# Side-chain changes in a minibinder for an Emticicia DUF695 protein

Target, a DUF695 domain-containing protein from Emticicia (possibly one domain of it): MVRFIFDSFGNSHQDTFLKIDVGIGTNAPWIADFYFIPDFLEFESTIEDEIEWKKECFKAYLEHLINLVNLNLDKTYLVFDLSDEYVSAIKLEKFIKSKSTLYRVSIVYSHKHYGWGMSYKIQQPEFIDSDWKQSDNQSWDISKNGLLKGIEWSIENLG

Starting binder, 85 residues: MTVEEAVEKVREAVKKARENGVNITSVLIDLNKKGGELKVTLYARDTLKAAEELAKKIDEALKGKLKLFEISVQSEEERLLKKKQ

In silico complex, binder last:
Amino acid sequence: MVRFIFDSFGNSHQDTFLKIDVGIGTNAPWIADFYFIPDFLEFESTIEDEIEWKKECFKAYLEHLINLVNLNLDKTYLVFDLSDEYVSAIKLEKFIKSKSTLYRVSIVYSHKHYGWGMSYKIQQPEFIDSDWKQSDNQSWDISKNGLLKGIEWSIENLG
Amino acid sequence: MTVEEAVEKVREAVKKARENGVNITSVLIDLNKKGGELKVTLYARDTLKAAEELAKKIDEALKGKLKLFEISVQSEEERLLKKKQ
């Protein structure tokens, strides 16, 4: 499963954790900042409690990811980290095997879609495949249902 | 003890440590509520020894109270080096 874990009590830096469960053995989580997410989503809320505000913002981010997966595109980029020099994303490459929809999942980065002008409104077709590089040699084959269950787990366990 | 109660104890201990100058930058709390499982990673900067002592105290308070409880400390600096690859 692909799971997101959020420390809502953190300082908005290096407090989101991406875990890809790969059976036997463990991978260290990929670690990202919450900091970019409110502006990335153009998130607005009247919640005054900071911790609850952050949880609702991160939930909205996860719901956006569910919407992207449900577009059923051949290639999908789930942005999960953003800086003034690069962007990191989960790349999903759809394929059909034995009448099942599967996604090849990898962690990628780009120097072409970076900075504070990045937003959720950037359409997936605008992400050009050659702009992205794989961060390491790891990839995973995960069903669509497996992806959705991981994100749903992440919403249910926003603590 | 429930997983939620254990998480509250972890968060309170971290809060007190931060007030005393232990630089815990973030806390990874991975859990399975139905399974009684809680795995905690403390990410620390500059005060790794104090963070390790905190982790030992939390482990002593929570060991045996859940089906599974694990806590560890990692350096924030080592984590940042990963992002520059």

The binder's first strand lies against target R3, I5, F17 and K19. Its first helix reaches target D7 and F9, and its third helix meets target Q14, I31 and D81.

All structures and binding effects here are computed, not measured. Each trial makes one change to the parent, the best design so far.

## 1. K83R

Binder K83, in the third helix, forms a salt bridge with target D81. Is K83R positive, negative or null for affinity?

Prediction: Positive, most likely, and this variant becomes the parent.

R83 packs against target W30, perhaps because its flat guanidinium group suits an aromatic ring. The pose also shifts: binder K33 gains hydrogen bonds to target N157 and L158, while binder V27 and D30 lose their links to target D7 and K19. The benefit may therefore extend beyond position 83.

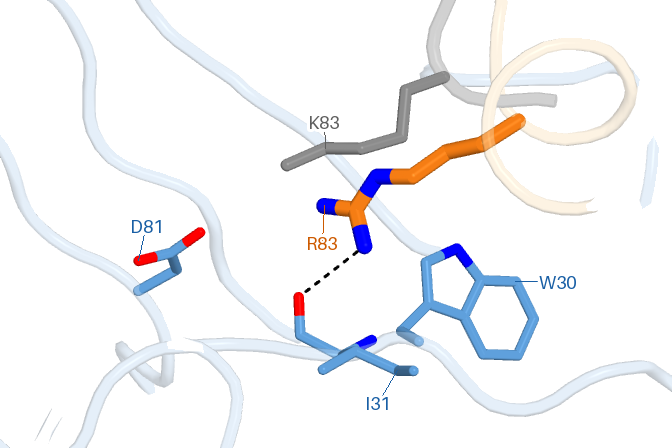
K83R near target W30, I31 and D81, with the old binder laid onto the new pose, the old side chain gray, the new one orange and target residues blue. In every panel, a dashed line is a polar contact in that particular model; a bond that most other predictions lack is treated as absent in the text.

## 2. R79E

Binder R79, a turn earlier in that helix, rests against target I31. Does R79E leave binding better or worse?

Prediction: Worse.

E79 only grazes target A28 and I31. A shorter, acidic side chain probably covers this nonpolar patch poorly, and new contacts from binder V27 and Y43 do not compensate.

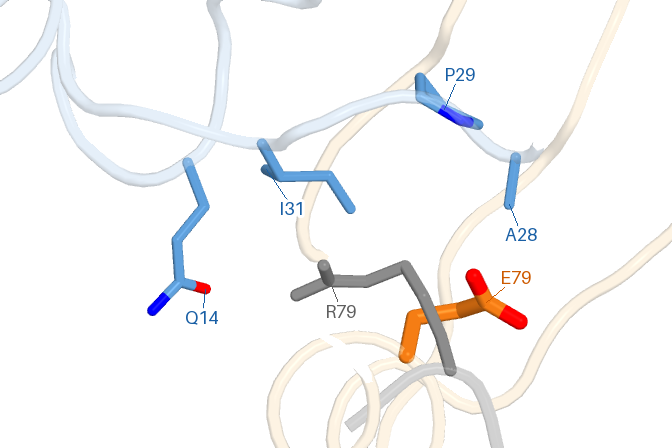
R79E with target Q14, A28, P29 and I31.

## 3. R79Y

The parent still has R79 against target I31. Does R79Y help, hurt or make no difference?

Prediction: It helps, and Y79 joins R83 in the parent.

Y79 keeps the packing and hydrogen-bonds to the backbone of target P29 and I31. Binder R83 also gains a bond to the P29 backbone. Tyrosine seems to suit a patch that offers nonpolar surface for its ring and exposed backbone for its hydroxyl.

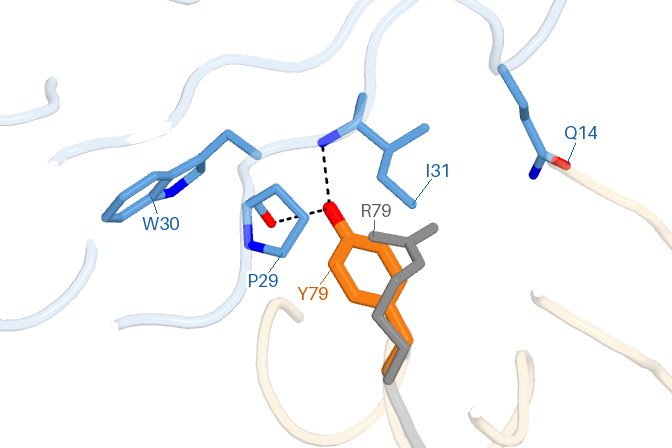
R79Y with target Q14, P29, W30 and I31.

## 4. R11V

Binder R11, in the first helix, packs on target F9 and hydrogen-bonds to the backbone of target G159. Is the binder improved by R11V?

Prediction: It appears not; binding worsens sharply.

V11 still touches F9, but the G159 bond disappears and the pose shifts. Valine's short, nonpolar side chain cannot supply that bond, which may help hold the helix in place.

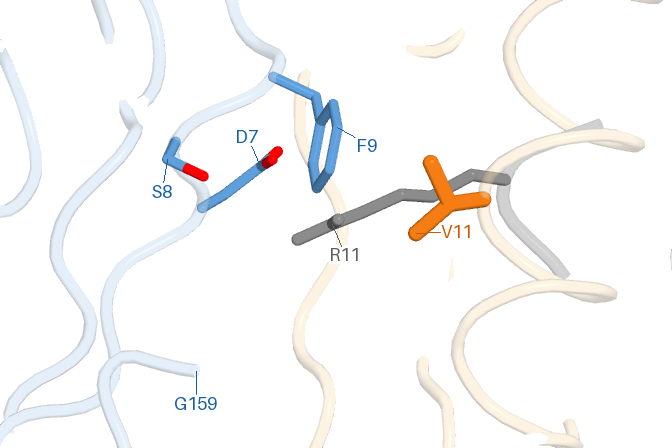
R11V with target D7, S8, F9 and G159.

## 5. Q85M

Q85, the binder's last residue, only brushes target Y109. Is Q85M deleterious to binding?

Prediction: No, it is about neutral, and the parent stays.

M85 finds no lasting partner on the target. This chain end probably contributes too little for the swap to matter.

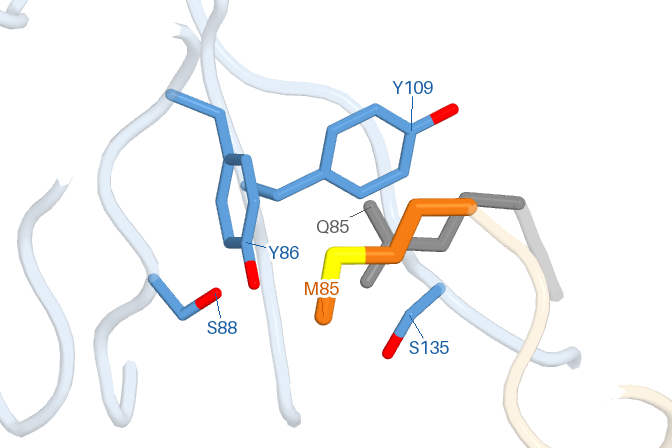
Q85M with target Y86, S88, Y109 and S135.

## 6. G36N

Binder G36, in the second strand, has no consistent contact with the target. In which direction, if any, does G36N move binding?

Prediction: No appreciable change, so G36 remains.

N36 also stays clear of the target, and the binder appears to accommodate the added side chain.

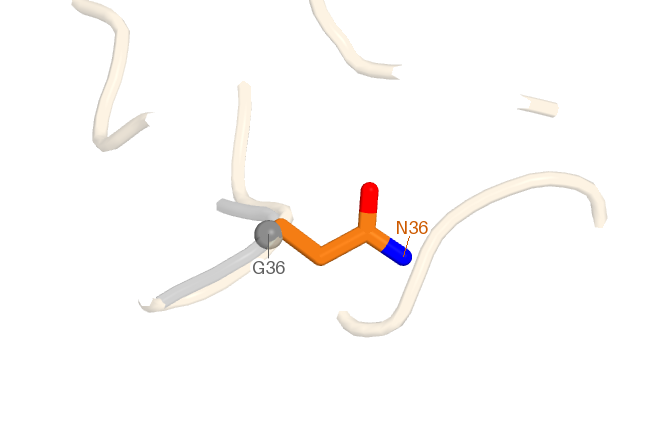
G36N, with no target residue close enough to be drawn.

## 7. S26H

Binder S26, in the first strand, hydrogen-bonds to both the backbone and side chain of target Q14 and packs against target F17. Is S26H positive, negative or null for affinity?

Prediction: Strongly negative, most likely.

The variant has no reliable pose, so its contacts cannot be read. Serine's small hydroxyl plausibly fits a tight polar spot where a histidine ring would crowd.

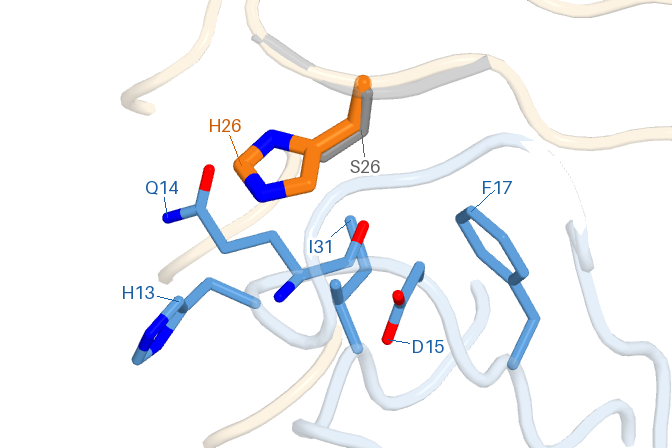
S26H laid onto the parent's pose, with target H13, Q14, D15, F17 and I31.

## 8. L28R

Binder L28, on the same face of that strand, lies against target I5 and F17. Does L28R leave binding better or worse?

Prediction: Much worse.

No trustworthy pose emerges here either. Arginine would likely bury a charge against hydrophobic side chains, close to the positively charged target K19.

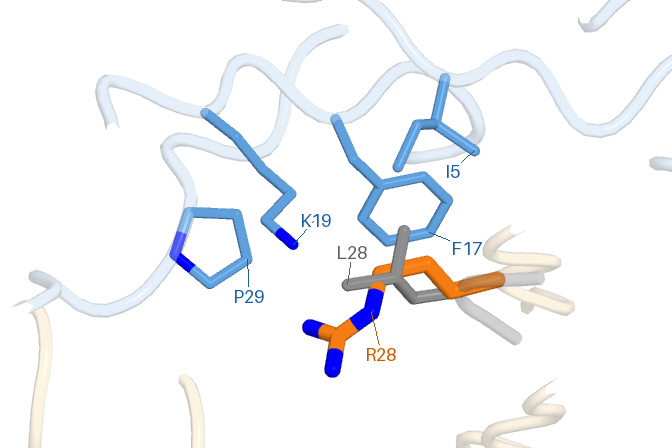
L28R with target I5, F17, K19 and P29.

## 9. R11F

Binder R11 bridges target F9 and the G159 backbone. Does R11F help, hurt or make no difference?

Prediction: It hurts badly.

F11 packs on target D7 and F9 but makes no bond to G159. An aromatic partner for F9 is apparently no substitute for arginine's polar tip.

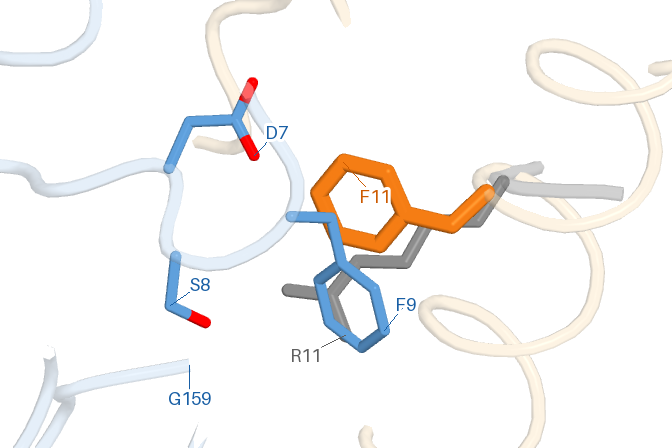
R11F with target D7, S8, F9 and G159.

## 10. R11I

The parent retains R11, with its F9 packing and G159 bond to the target. Is the binder improved by R11I?

Prediction: It appears not; binding falls steeply.

I11 preserves only the F9 contact. Binder Y43 gains packing on target F17, but binder S26 loses its bond to the target Q14 backbone, suggesting that the disturbance spreads to the strand.

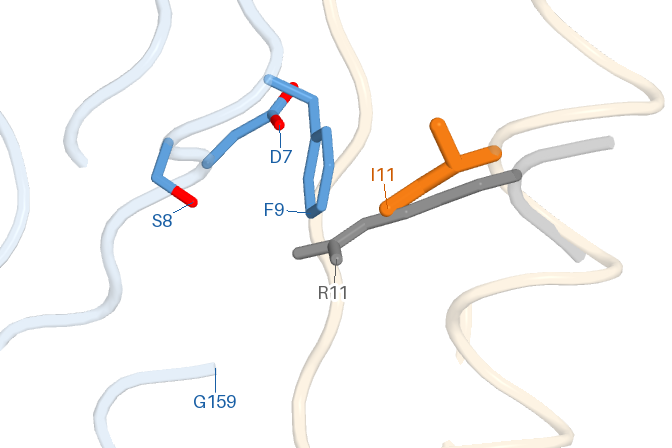
R11I with target D7, S8, F9 and G159.

## 11. R83L

Binder R83 now hydrogen-bonds to the backbone of target A28 and P29, packs on target A28 and W30, and forms a salt bridge with target D136. Is R83L deleterious to binding?

Prediction: Yes, deleterious.

L83 makes only glancing contact with W30. Leucine lacks the reach, hydrogen-bond donors and charge that this position seems to use.

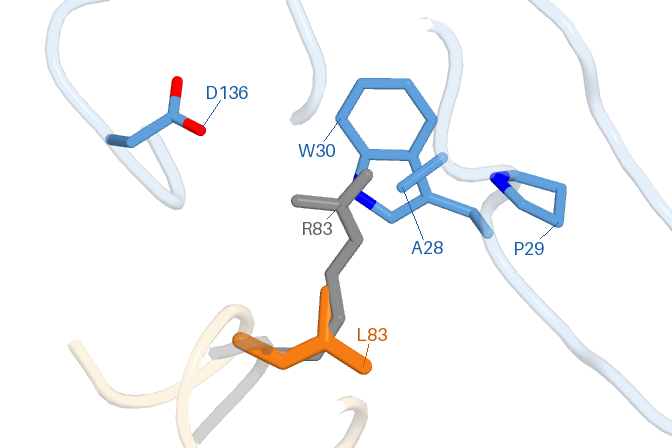
R83L with target A28, P29, W30 and D136.

## 12. R83E

Binder R83 again starts out engaging target A28, P29, W30 and D136. In which direction, if any, does R83E move binding?

Prediction: Steeply downward.

E83 merely skims target W30 and I31. It loses the same bonds as leucine and may also be repelled by D136 and backbone carbonyls, which would explain the larger drop.

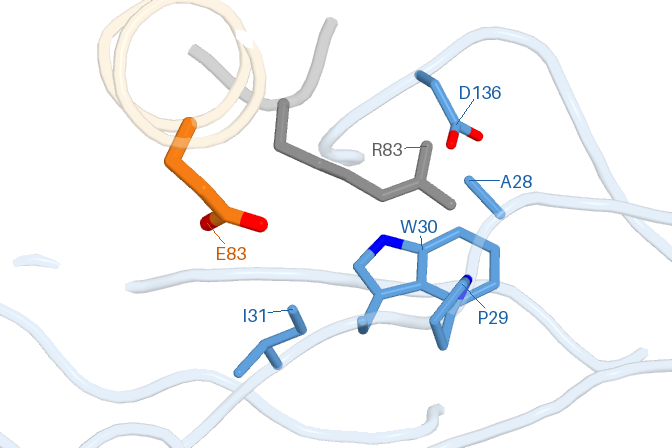
R83E with target A28, P29, W30, I31 and D136.

## 13. R11L

Binder R11 touches target F9 and bonds to the target G159 backbone. Is R11L positive, negative or null for affinity?

Prediction: Strongly negative, most likely.

L11 packs on F9 and loses the G159 bond, as valine, phenylalanine and isoleucine do. Such varied shapes faring alike suggests that arginine's reach, charge or hydrogen bonding is what they lack.

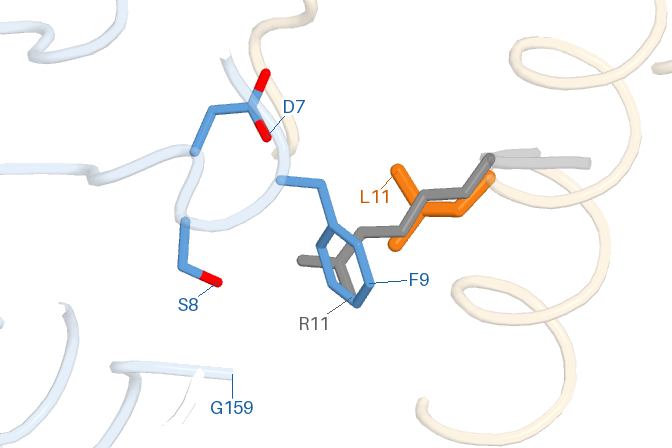
R11L with target D7, S8, F9 and G159.

## 14. Y79L

Binder Y79 packs on target I31 and hydrogen-bonds to the backbone of target P29 and I31. Does Y79L leave binding better or worse?

Prediction: Worse.

L79 packs on both residues but bonds to neither, so tyrosine's hydroxyl probably matters. Other contacts rearrange too: binder V10 and V14 meet target F9, binder R11 trades target G159 for S8, and binder S26 and Y43 lose packing on target F17 and I31, respectively.

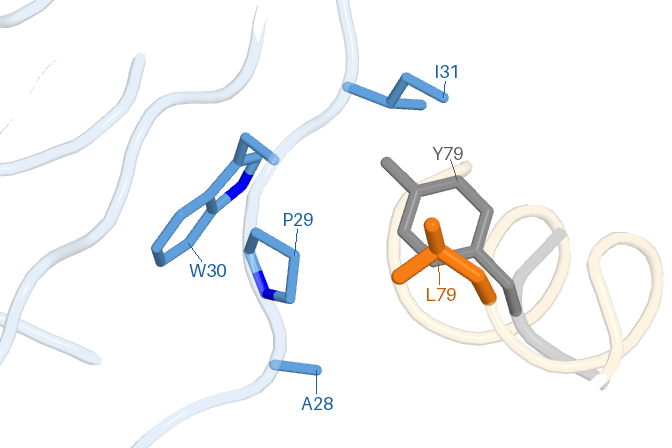
Y79L with target A28, P29, W30 and I31.

## 15. N32L

Binder N32, at the end of the first strand, sits against target W153. Does N32L help, hurt or make no difference?

Prediction: It hurts badly.

Despite being more hydrophobic, L32 keeps no stable contact with the target. Binder K33 lets go of target N157 and binder S26 loses its bond to the target Q14 backbone, while binder V14, R18 and V27 engage target F9. Asparagine may support a local shape that positions K33, though the contacts alone cannot establish that.

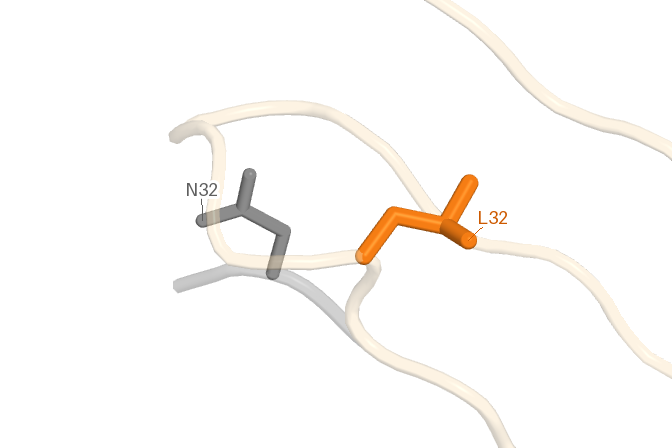
N32L with the old binder laid onto the new pose and no target residue close enough to be drawn.

## The resulting design

The best design carries K83R and R79Y: MTVEEAVEKVREAVKKARENGVNITSVLIDLNKKGGELKVTLYARDTLKAAEELAKKIDEALKGKLKLFEISVQSEEEYLLKRKQ

It is predicted to bind far better than the starting binder, and its interface is modelled with confidence.

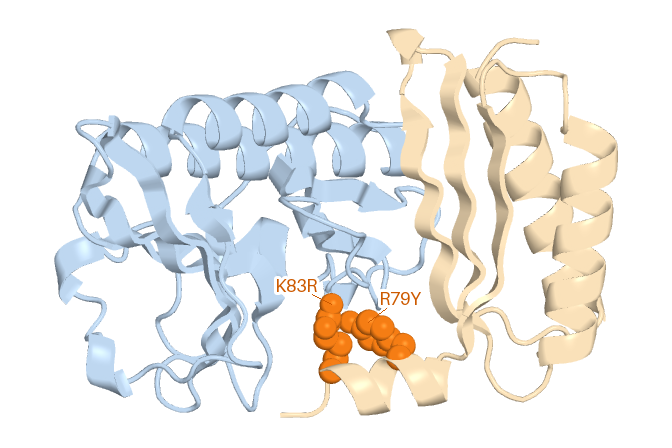
The whole final complex, with the target pale blue, the binder pale orange and the side chains that differ from the start as orange spheres.

## What does this target want from a binder?

Along the binder's first strand, the predictions favor a small hydrogen-bonding residue at 26 for target Q14, a hydrophobic one at 28 for target I5 and F17, and asparagine at 32 beside target W153. Binder D30 pairs with target R3, and binder K33 holds target N157 and L158, though neither is varied here.

In the binder's helices, they favor side chains that both pack and hydrogen-bond to target backbone: arginine at 11 for F9 and G159, tyrosine at 79 for P29 and I31, and arginine at 83 for A28, P29 and W30, with its charge meeting D136.

They argue against nonpolar replacements at binder 11, 32, 79 and 83, glutamate at 79 or 83, histidine at 26 and arginine at 28. The changes tried at 36 and 85, both largely clear of the target, make little predicted difference.